# Editing a nanobody against ribose-5-phosphate isomerase A

A loop lysine stood out at the binding site on ribose-5-phosphate isomerase A from Pyrococcus horikoshii. The starting nanobody met it with CDR2, pairing an aspartate with its charge and laying a leucine and a threonine against it.

Target sequence: MNVEEMKKIAAKEALKFIEDDMVIGLGTGSTTAYFIKLLGEKLKRGEISDIVGVPTSYQAKLLAIEHDIPIASLDQVDAIDVAVDGADEVDPNLNLIKGRGAALTMEKIIEYRAGTFIVLVDERKLVDYLCQKMPVPIEVIPQAWKAIIEELSIFNAKAELRMGVNKDGPVITDNGNFIIDAKFPRIDDPLDMEIELNTIPGVIENGIFADIADIVIVGTREGVKKLER

Starting nanobody (VHH): QVQLVETGGGLVQPGGSLRLSCTASGFSFKYTDMYWVRQAPGKGLEWLSEIDLTSKYISYADSVKGRFTISRDNAKNTLYLQMNSLQPDDTAVYFCAKENPSGAGTPFGVDYWGQGTQVTVSS

In silico complex, binder last:
Amino acid sequence: MNVEEMKKIAAKEALKFIEDDMVIGLGTGSTTAYFIKLLGEKLKRGEISDIVGVPTSYQAKLLAIEHDIPIASLDQVDAIDVAVDGADEVDPNLNLIKGRGAALTMEKIIEYRAGTFIVLVDERKLVDYLCQKMPVPIEVIPQAWKAIIEELSIFNAKAELRMGVNKDGPVITDNGNFIIDAKFPRIDDPLDMEIELNTIPGVIENGIFADIADIVIVGTREGVKKLER
Amino acid sequence: QVQLVETGGGLVQPGGSLRLSCTASGFSFKYTDMYWVRQAPGKGLEWLSEIDLTSKYISYADSVKGRFTISRDNAKNTLYLQMNSLQPDDTAVYFCAKENPSGAGTPFGVDYWGQGTQVTVSS
């Protein structure tokens, strides 16, 4: 079973948590894209009804439109029943690194509010500690990028401004901001680091998602397993 | 701009070996999962192998398992494919490719590949 198959089985398992009349946070990235597609198919077949999606990004929004999933903005709904999204790293306590897709700010806002936050990963995303493999993405006010990189050196981070692919200059988020990718030696206390990074002037949000995941669905070579708090 | 440049192809006799290299630029190679794909004359694309950023997770298509070995050197931004016991059926253009972290519906989960390198297995 290759990685794309592992992503698909994780996405399929997540559908079991979706019921009629739900408001569903729609995550960003390739694994969540399989979920959105499958959700749209289930809706079209009449197997589920009266759902509304709240997208975390323009990518999620356009994909939901493509699959005829009714959407609403966050300020049009009273609550989010379930949110489904991916992650770049998952530690043993189900803390996450997210933001490789540059959507971390709206992801955190929506997923923090969800009654149940379900995370979809393949087995490669399981790490012993956060920042073992991937940097922490940090969304920043564009003019502050240089000052924030300098401040991050105090944390012994190797930080870089994320540059565009097929776009000259830096990545621009859906919110009009820059992303700094910060590689720390390791993160021993994810919640403390999440809070501390957000104290730096010019930081809007960071990619550490501590203590908010309820269920992590892991696609493995041997099938699906679920990790719960 | 993403660039993937394959080298190391050529003409080889059946049973022979070749080592392909792929030099990457324009993206964070060390944080990106990488793939080898091939296209035989008159056929579609065939996924061959994938390797994650740490080289801990590696998989192969059944057609090449045991004969081909994928590896990477993150310090050199280079992906490798060691091909042993080559047969005429292995004649193809070989492409290295990078994962698509954002998209559903792209072939094999990849979004960019190089120009390819020709491998011809013939007596």

Residues are numbered sequentially along each chain, without an antibody scheme. The lysine was target K133, held by binder D52, L53 and T54. Binder D33 and E99 formed salt bridges with target R124 and R100, respectively. All structures and effects on binding were computed predictions, and none was measured. Each round edited the baseline, meaning the best design up to that point.

Round 1. K30R changed a CDR1 lysine that had no lasting contact with the target. The predicted verdict was neutral, and the baseline stayed. The arginine formed a salt bridge with target E160, and binder A104 met target Y34, while binder W47 left target N2. A salt bridge at the rim of an interface competes with water, which may explain why it added so little.

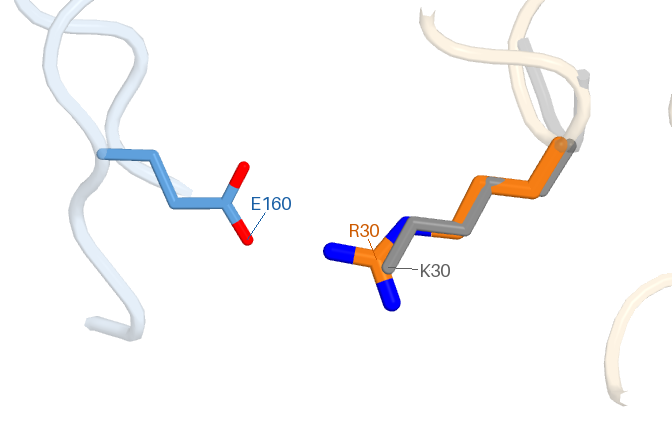
Binder edit K30R beside target E160, with the old side chain in gray, the new one in orange and the target in blue. The close-ups each come from a single predicted structure, whose polar contacts are dashed; the discussion ignores those that don't recur across predictions.

Round 2. P101L replaced a CDR3 proline whose backbone was hydrogen-bonded to the backbone of target S30. The prediction was that this might render the binder less potent, and the edit was dropped. The leucine rested against target R100, but the backbone bond was gone, as was the bond from binder E50 to target V3. New contacts in CDR1 and CDR2 did not compensate. Proline restricts the backbone, so it probably helped hold CDR3 in a suitable shape.

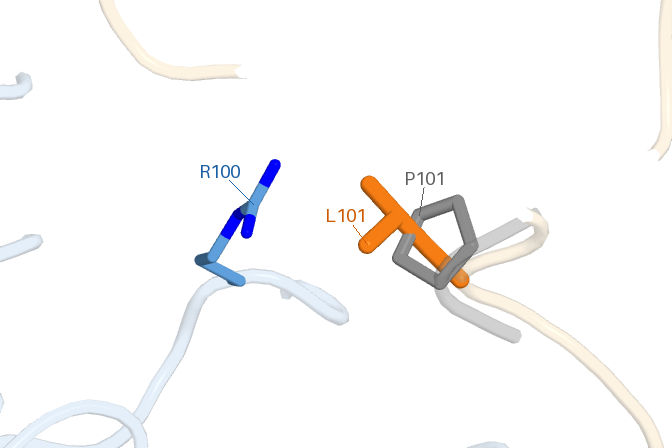
Binder edit P101L with target R100.

Round 3. Y31W enlarged a CDR1 tyrosine that lay against target M134 and P135 and made a backbone hydrogen bond to target R100. Predicted affinity diminished versus the baseline, so tyrosine stayed. Tryptophan kept the bond and the P135 contact, but traded target M134 for E160 and D181. Binder W47 and E50 also lost hold of target N2 and V3. The larger ring may have fitted the nonpolar patch poorly and shifted the binder.

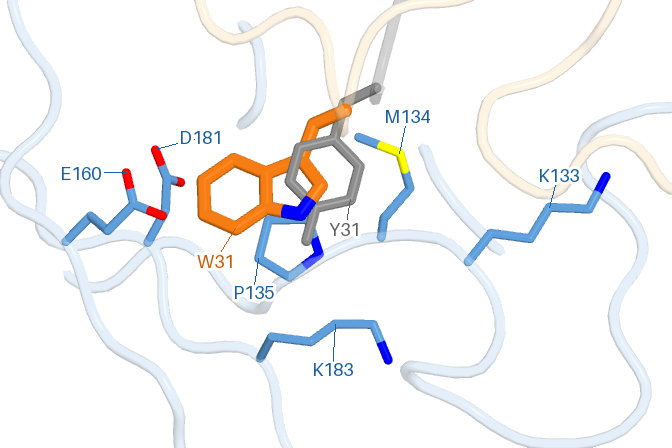
Binder edit Y31W among target residues including M134, P135, E160 and D181.

Round 4. T106S removed a methyl group from a CDR3 threonine that made no consistent target contact. Modelled binding after the edit was tentatively unchanged, and it was not kept. Serine likewise stayed clear of the target, the likely reason it mattered little. Elsewhere, binder Y31 reached target K183 and binder Y57 slipped off target E123.

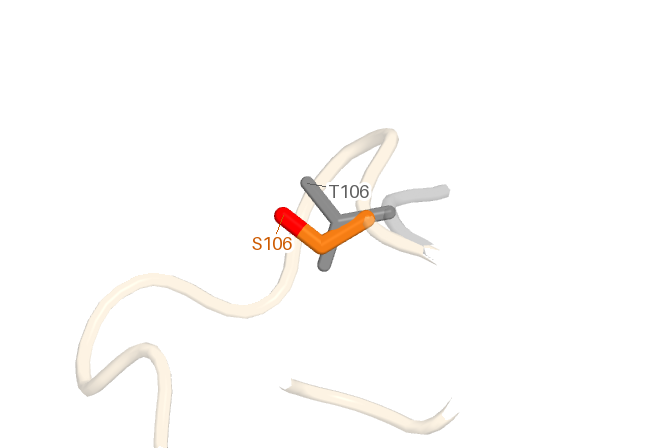
Binder edit T106S, with no target residue near enough to draw.

Round 5. K30R, L53V, K56S and A104V were made together. Binder K30 and K56 had no regular partner, L53 leaned on target K133, and A104 only grazed target A33. The set was predicted to make a tighter binder and became the baseline. Binder R30 paired with target E160, V53 touched target K133 and M134, S56 hydrogen-bonded to target K133, and V104 settled against target A33 and Y34. Binder Y57 gained a hydrogen bond to target E123, although contacts with target V165 and the backbone of V3 were lost. Replacing a positive side chain near target K133 with a hydroxyl plausibly helped, as might the new nonpolar contacts. No single edit could be credited, and K30R alone had been neutral.

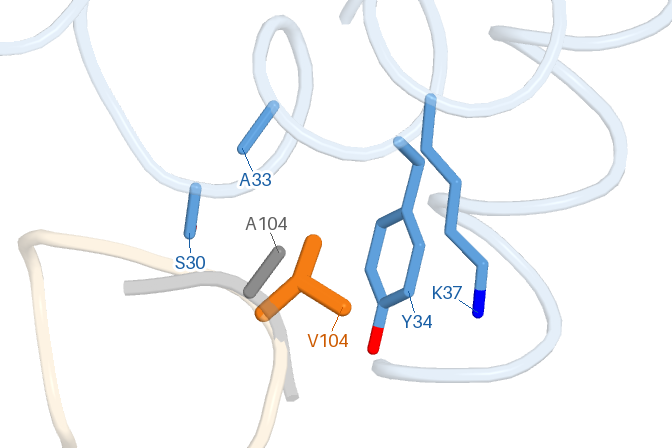
Binder edit A104V with target S30, A33, Y34 and K37.

Round 6. S102Y put an aromatic ring on a CDR3 position that had a backbone hydrogen bond to target Q59. There was reason to expect neither stronger nor weaker binding, and serine stayed. Tyrosine lay against Q59 without the bond, while binder V53 lost target K133 and binder V104 lost target Y34. The added surface may simply have balanced those losses.

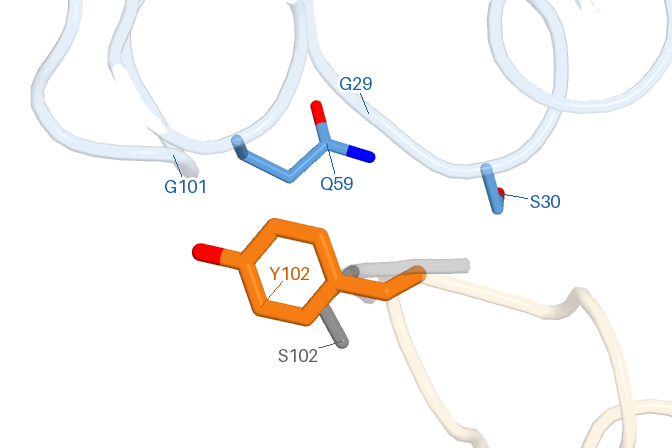
Binder edit S102Y with target G29, S30, Q59 and G101.

Round 7. Y57W changed a CDR2 tyrosine that touched target E123 and R124 and hydrogen-bonded to E123. The computed verdict was a slight gain, and the edit entered the baseline. Tryptophan preserved those contacts and extended to target V3, M6 and R221. Binder E50 gained a salt bridge with target R124, and binder I58 a backbone hydrogen bond to target R221, while binder V104 left target Y34. The broader ring may have covered this partly nonpolar surface a little better.

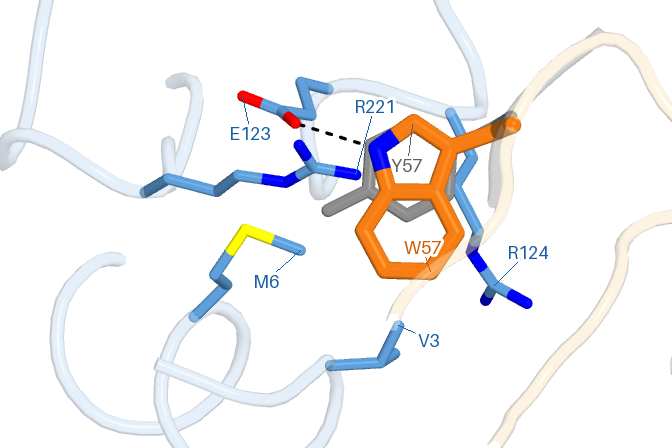
Binder edit Y57W with target V3, M6, E123, R124 and R221.

Round 8. S56E placed an acid where the binder's serine had hydrogen-bonded to target K133. The binder was predicted to be about equally potent, and the edit was set aside. Glutamate only brushed target Q132 and K133 and formed no salt bridge. Its length may have been awkward here, with general attraction to the lysine offsetting the lost bond.

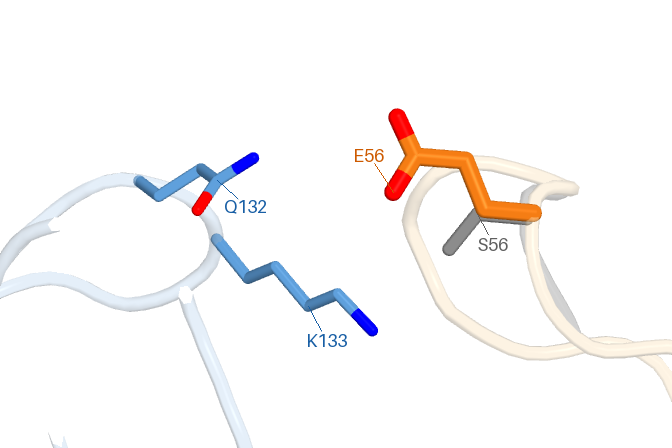
Binder edit S56E beside target Q132 and K133.

Round 9. W57V shrank the binder residue that spanned target V3, M6, E123, R124 and R221. Predicted affinity was retained, and the baseline kept tryptophan. Valine touched only target E123 and R124, without a hydrogen bond, and binder E50 lost its salt bridge to R124. The contacts did not explain why this cost so little, though the result suggested that the ring's extra reach was worth only a small amount.

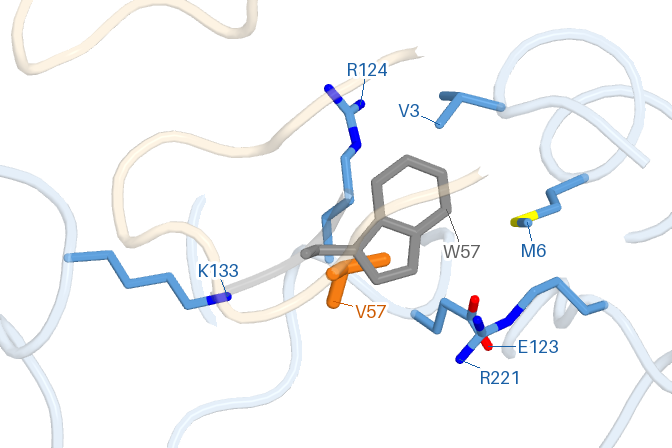
Binder edit W57V with target V3, M6, E123, R124, K133 and R221.

Round 10. E99Y removed the CDR3 glutamate that lay along target R100 and paired with its charge. Computed binding afterward was tentatively unchanged, and glutamate stayed. Tyrosine still touched R100 and hydrogen-bonded to target K7 and R124, while binder V104 met target S30 and Y34. These contacts perhaps made up for the salt bridges lost at binder positions 99 and 50.

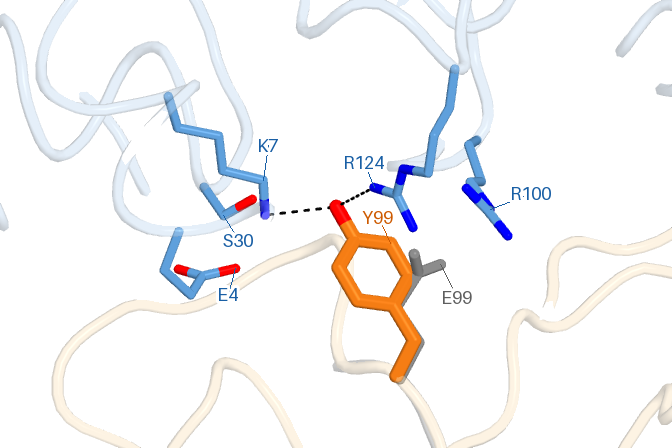
Binder edit E99Y with target E4, K7, S30, R100 and R124.

Round 11. V53P, T54S, W57Y and P101Q were combined. In the baseline, binder V53 touched target M134, T54 touched target K133, W57 covered the patch around target E123, and P101 skimmed target G29, S30 and R100. The set likely made a far looser binder, according to the prediction, and was discarded. The nanobody could not be placed reliably on the target, so no new contacts could be read. Adding a proline to CDR2 while removing one from CDR3 may have distorted both loops, but the blame could not be assigned to one edit.

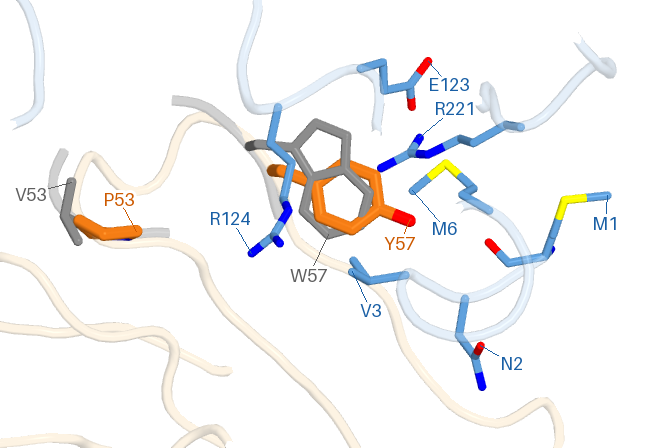
Binder edits W57Y and V53P with target residues including V3, M6, E123, R124 and R221.

Round 12. R30S shortened the CDR1 arginine, which in this baseline no longer held a steady partner. There was reason to expect much the same binding, and arginine stayed. Serine made no lasting contact either. Binder V2 and V104 picked up target V165 and L63, respectively, and binder W57 eased away from target E123. Lysine, arginine and serine behaved alike here, suggesting that the position contributed little.

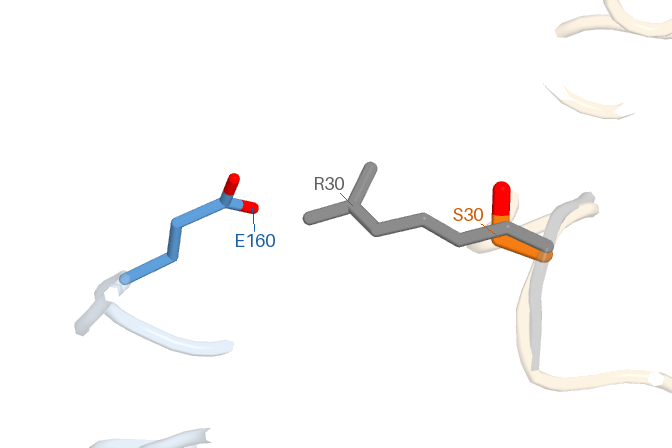
Binder edit R30S with target E160.

Round 13. D52Q, W57K, V104W and F108Y were applied at once. Binder D52 had a salt bridge with target K133, W57 lay across the patch containing target R124 and R221, and V104 and F108 lightly touched target A33 and E4, respectively. The predicted verdict was a large loss, and the baseline stood. No dependable bound arrangement emerged. Removing the acid beside target K133 and bringing a lysine near target arginines could both have hurt, as could the added bulk in CDR3, but none was tested alone.

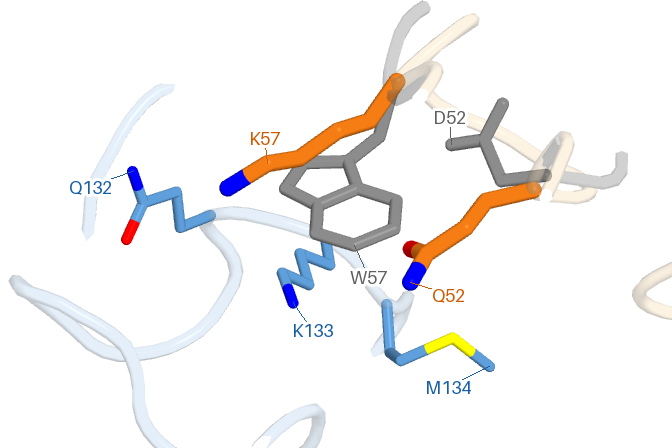
Binder edits W57K and D52Q with target Q132, K133 and M134, the old binder laid onto the new pose.

Round 14. S102L gave a nonpolar side chain to the CDR3 serine that had a backbone hydrogen bond to target Q59. Modelling suggested that it might leave the binder equally potent, and it was not adopted. Leucine kept the bond, which plausibly did not need serine's hydroxyl. Binder V104 regained target Y34, while binder E50 and I58 lost their polar links to target R124 and R221.

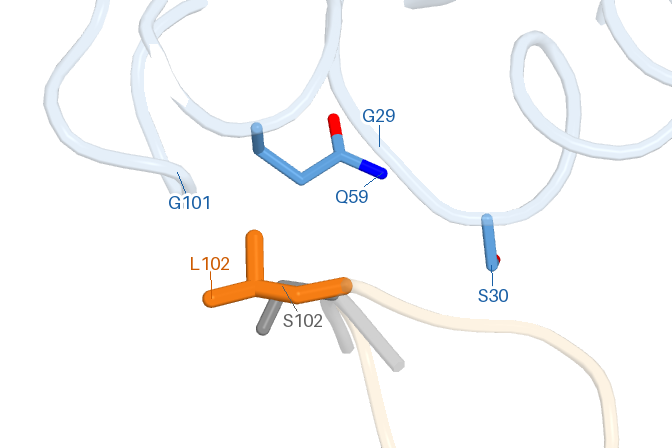
Binder edit S102L with target G29, S30, Q59 and G101.

Round 15. E50L replaced a CDR2 glutamate that sat against target V3 and formed a salt bridge with target R124. Predicted affinity improved over the baseline, and the edit was carried forward. Leucine kept the V3 contact and gave up the bridge, with no other contact gained. Burying a carboxylate beside a valine costs hydration, so a nonpolar side chain probably suited the spot better. The bridge had also vanished in rounds 9, 10 and 14 without an evident penalty.

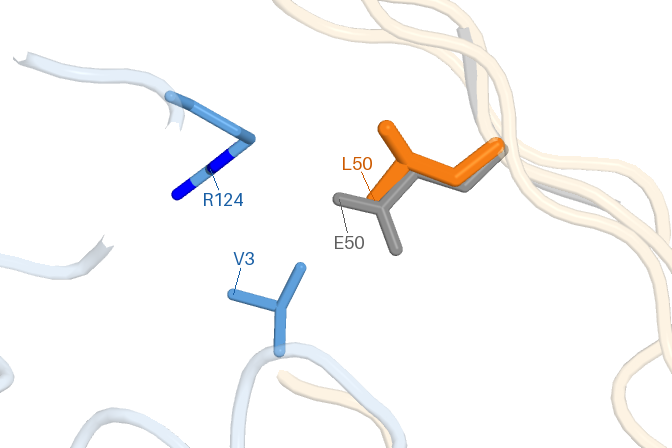
Binder edit E50L with target V3 and R124.

Round 16. W57Y restored the binder's original tyrosine where tryptophan touched target V3, M6, E123, R124 and R221. Predicted binding after the edit was tentatively unchanged, and tryptophan stayed. Tyrosine kept the hydrogen bond to target E123 and contact with both arginines, but did not reach target V3 or M6. Binder L50 moved against target R124, among other small gains, and binder S56 lost its bond to target K133. As with valine, covering target E123 and R124 seemed to be enough.

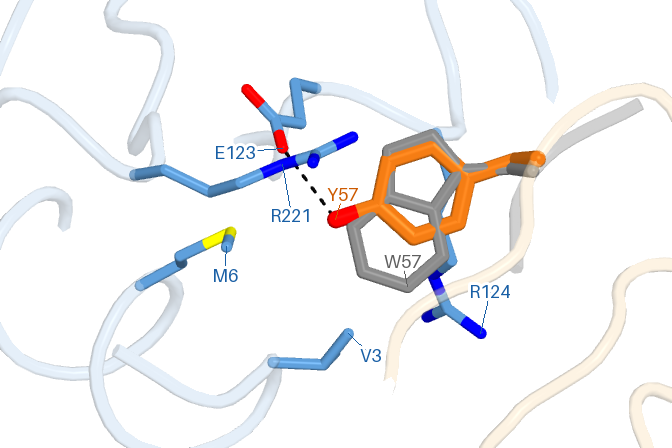
Binder edit W57Y with target V3, M6, E123, R124 and R221.

The best design overall came from round 15 and carried K30R, E50L, L53V, K56S, Y57W and A104V. It was predicted to bind far better than the starting nanobody, and its interface was modelled with confidence.

Final nanobody: QVQLVETGGGLVQPGGSLRLSCTASGFSFRYTDMYWVRQAPGKGLEWLSLIDVTSSWISYADSVKGRFTISRDNAKNTLYLQMNSLQPDDTAVYFCAKENPSGVGTPFGVDYWGQGTQVTVSS

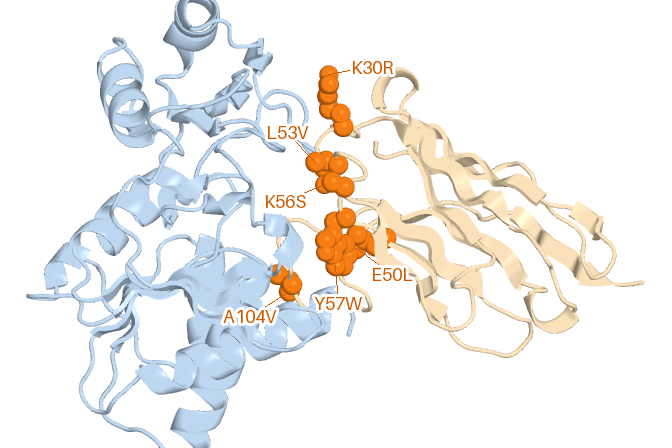
The whole final complex, with the target in pale blue, the binder in pale orange and the side chains changed from the start as orange spheres.

The predictions favored a binder that met the target's basic residues with acids: D52 at target K133, D33 at target R124, and E99 at target R100 and R124, although a hydrogen-bonding tyrosine could stand in at 99. Around target K133 they favored the small, uncharged binder residues V53, T54 and S56, with glutamate tolerated at 56. V53 and S56 were supported only as part of a set with R30 and V104.

For the target's nonpolar patches, the predictions preferred leucine to glutamate at binder 50, facing target V3, and tyrosine to tryptophan at binder 31, facing target M134 and P135. Binder 57 was served by an uncharged side chain covering target E123 and R124, with tryptophan at most slightly ahead. Binder positions 30, 102 and 106 tolerated the substitutions tried. The predictions argued against enlarging binder Y31 or replacing P101 and, less certainly because those edits came in groups, against a proline at 53, losing the acid at 52, a positive charge at 57 or a bulky ring at 104.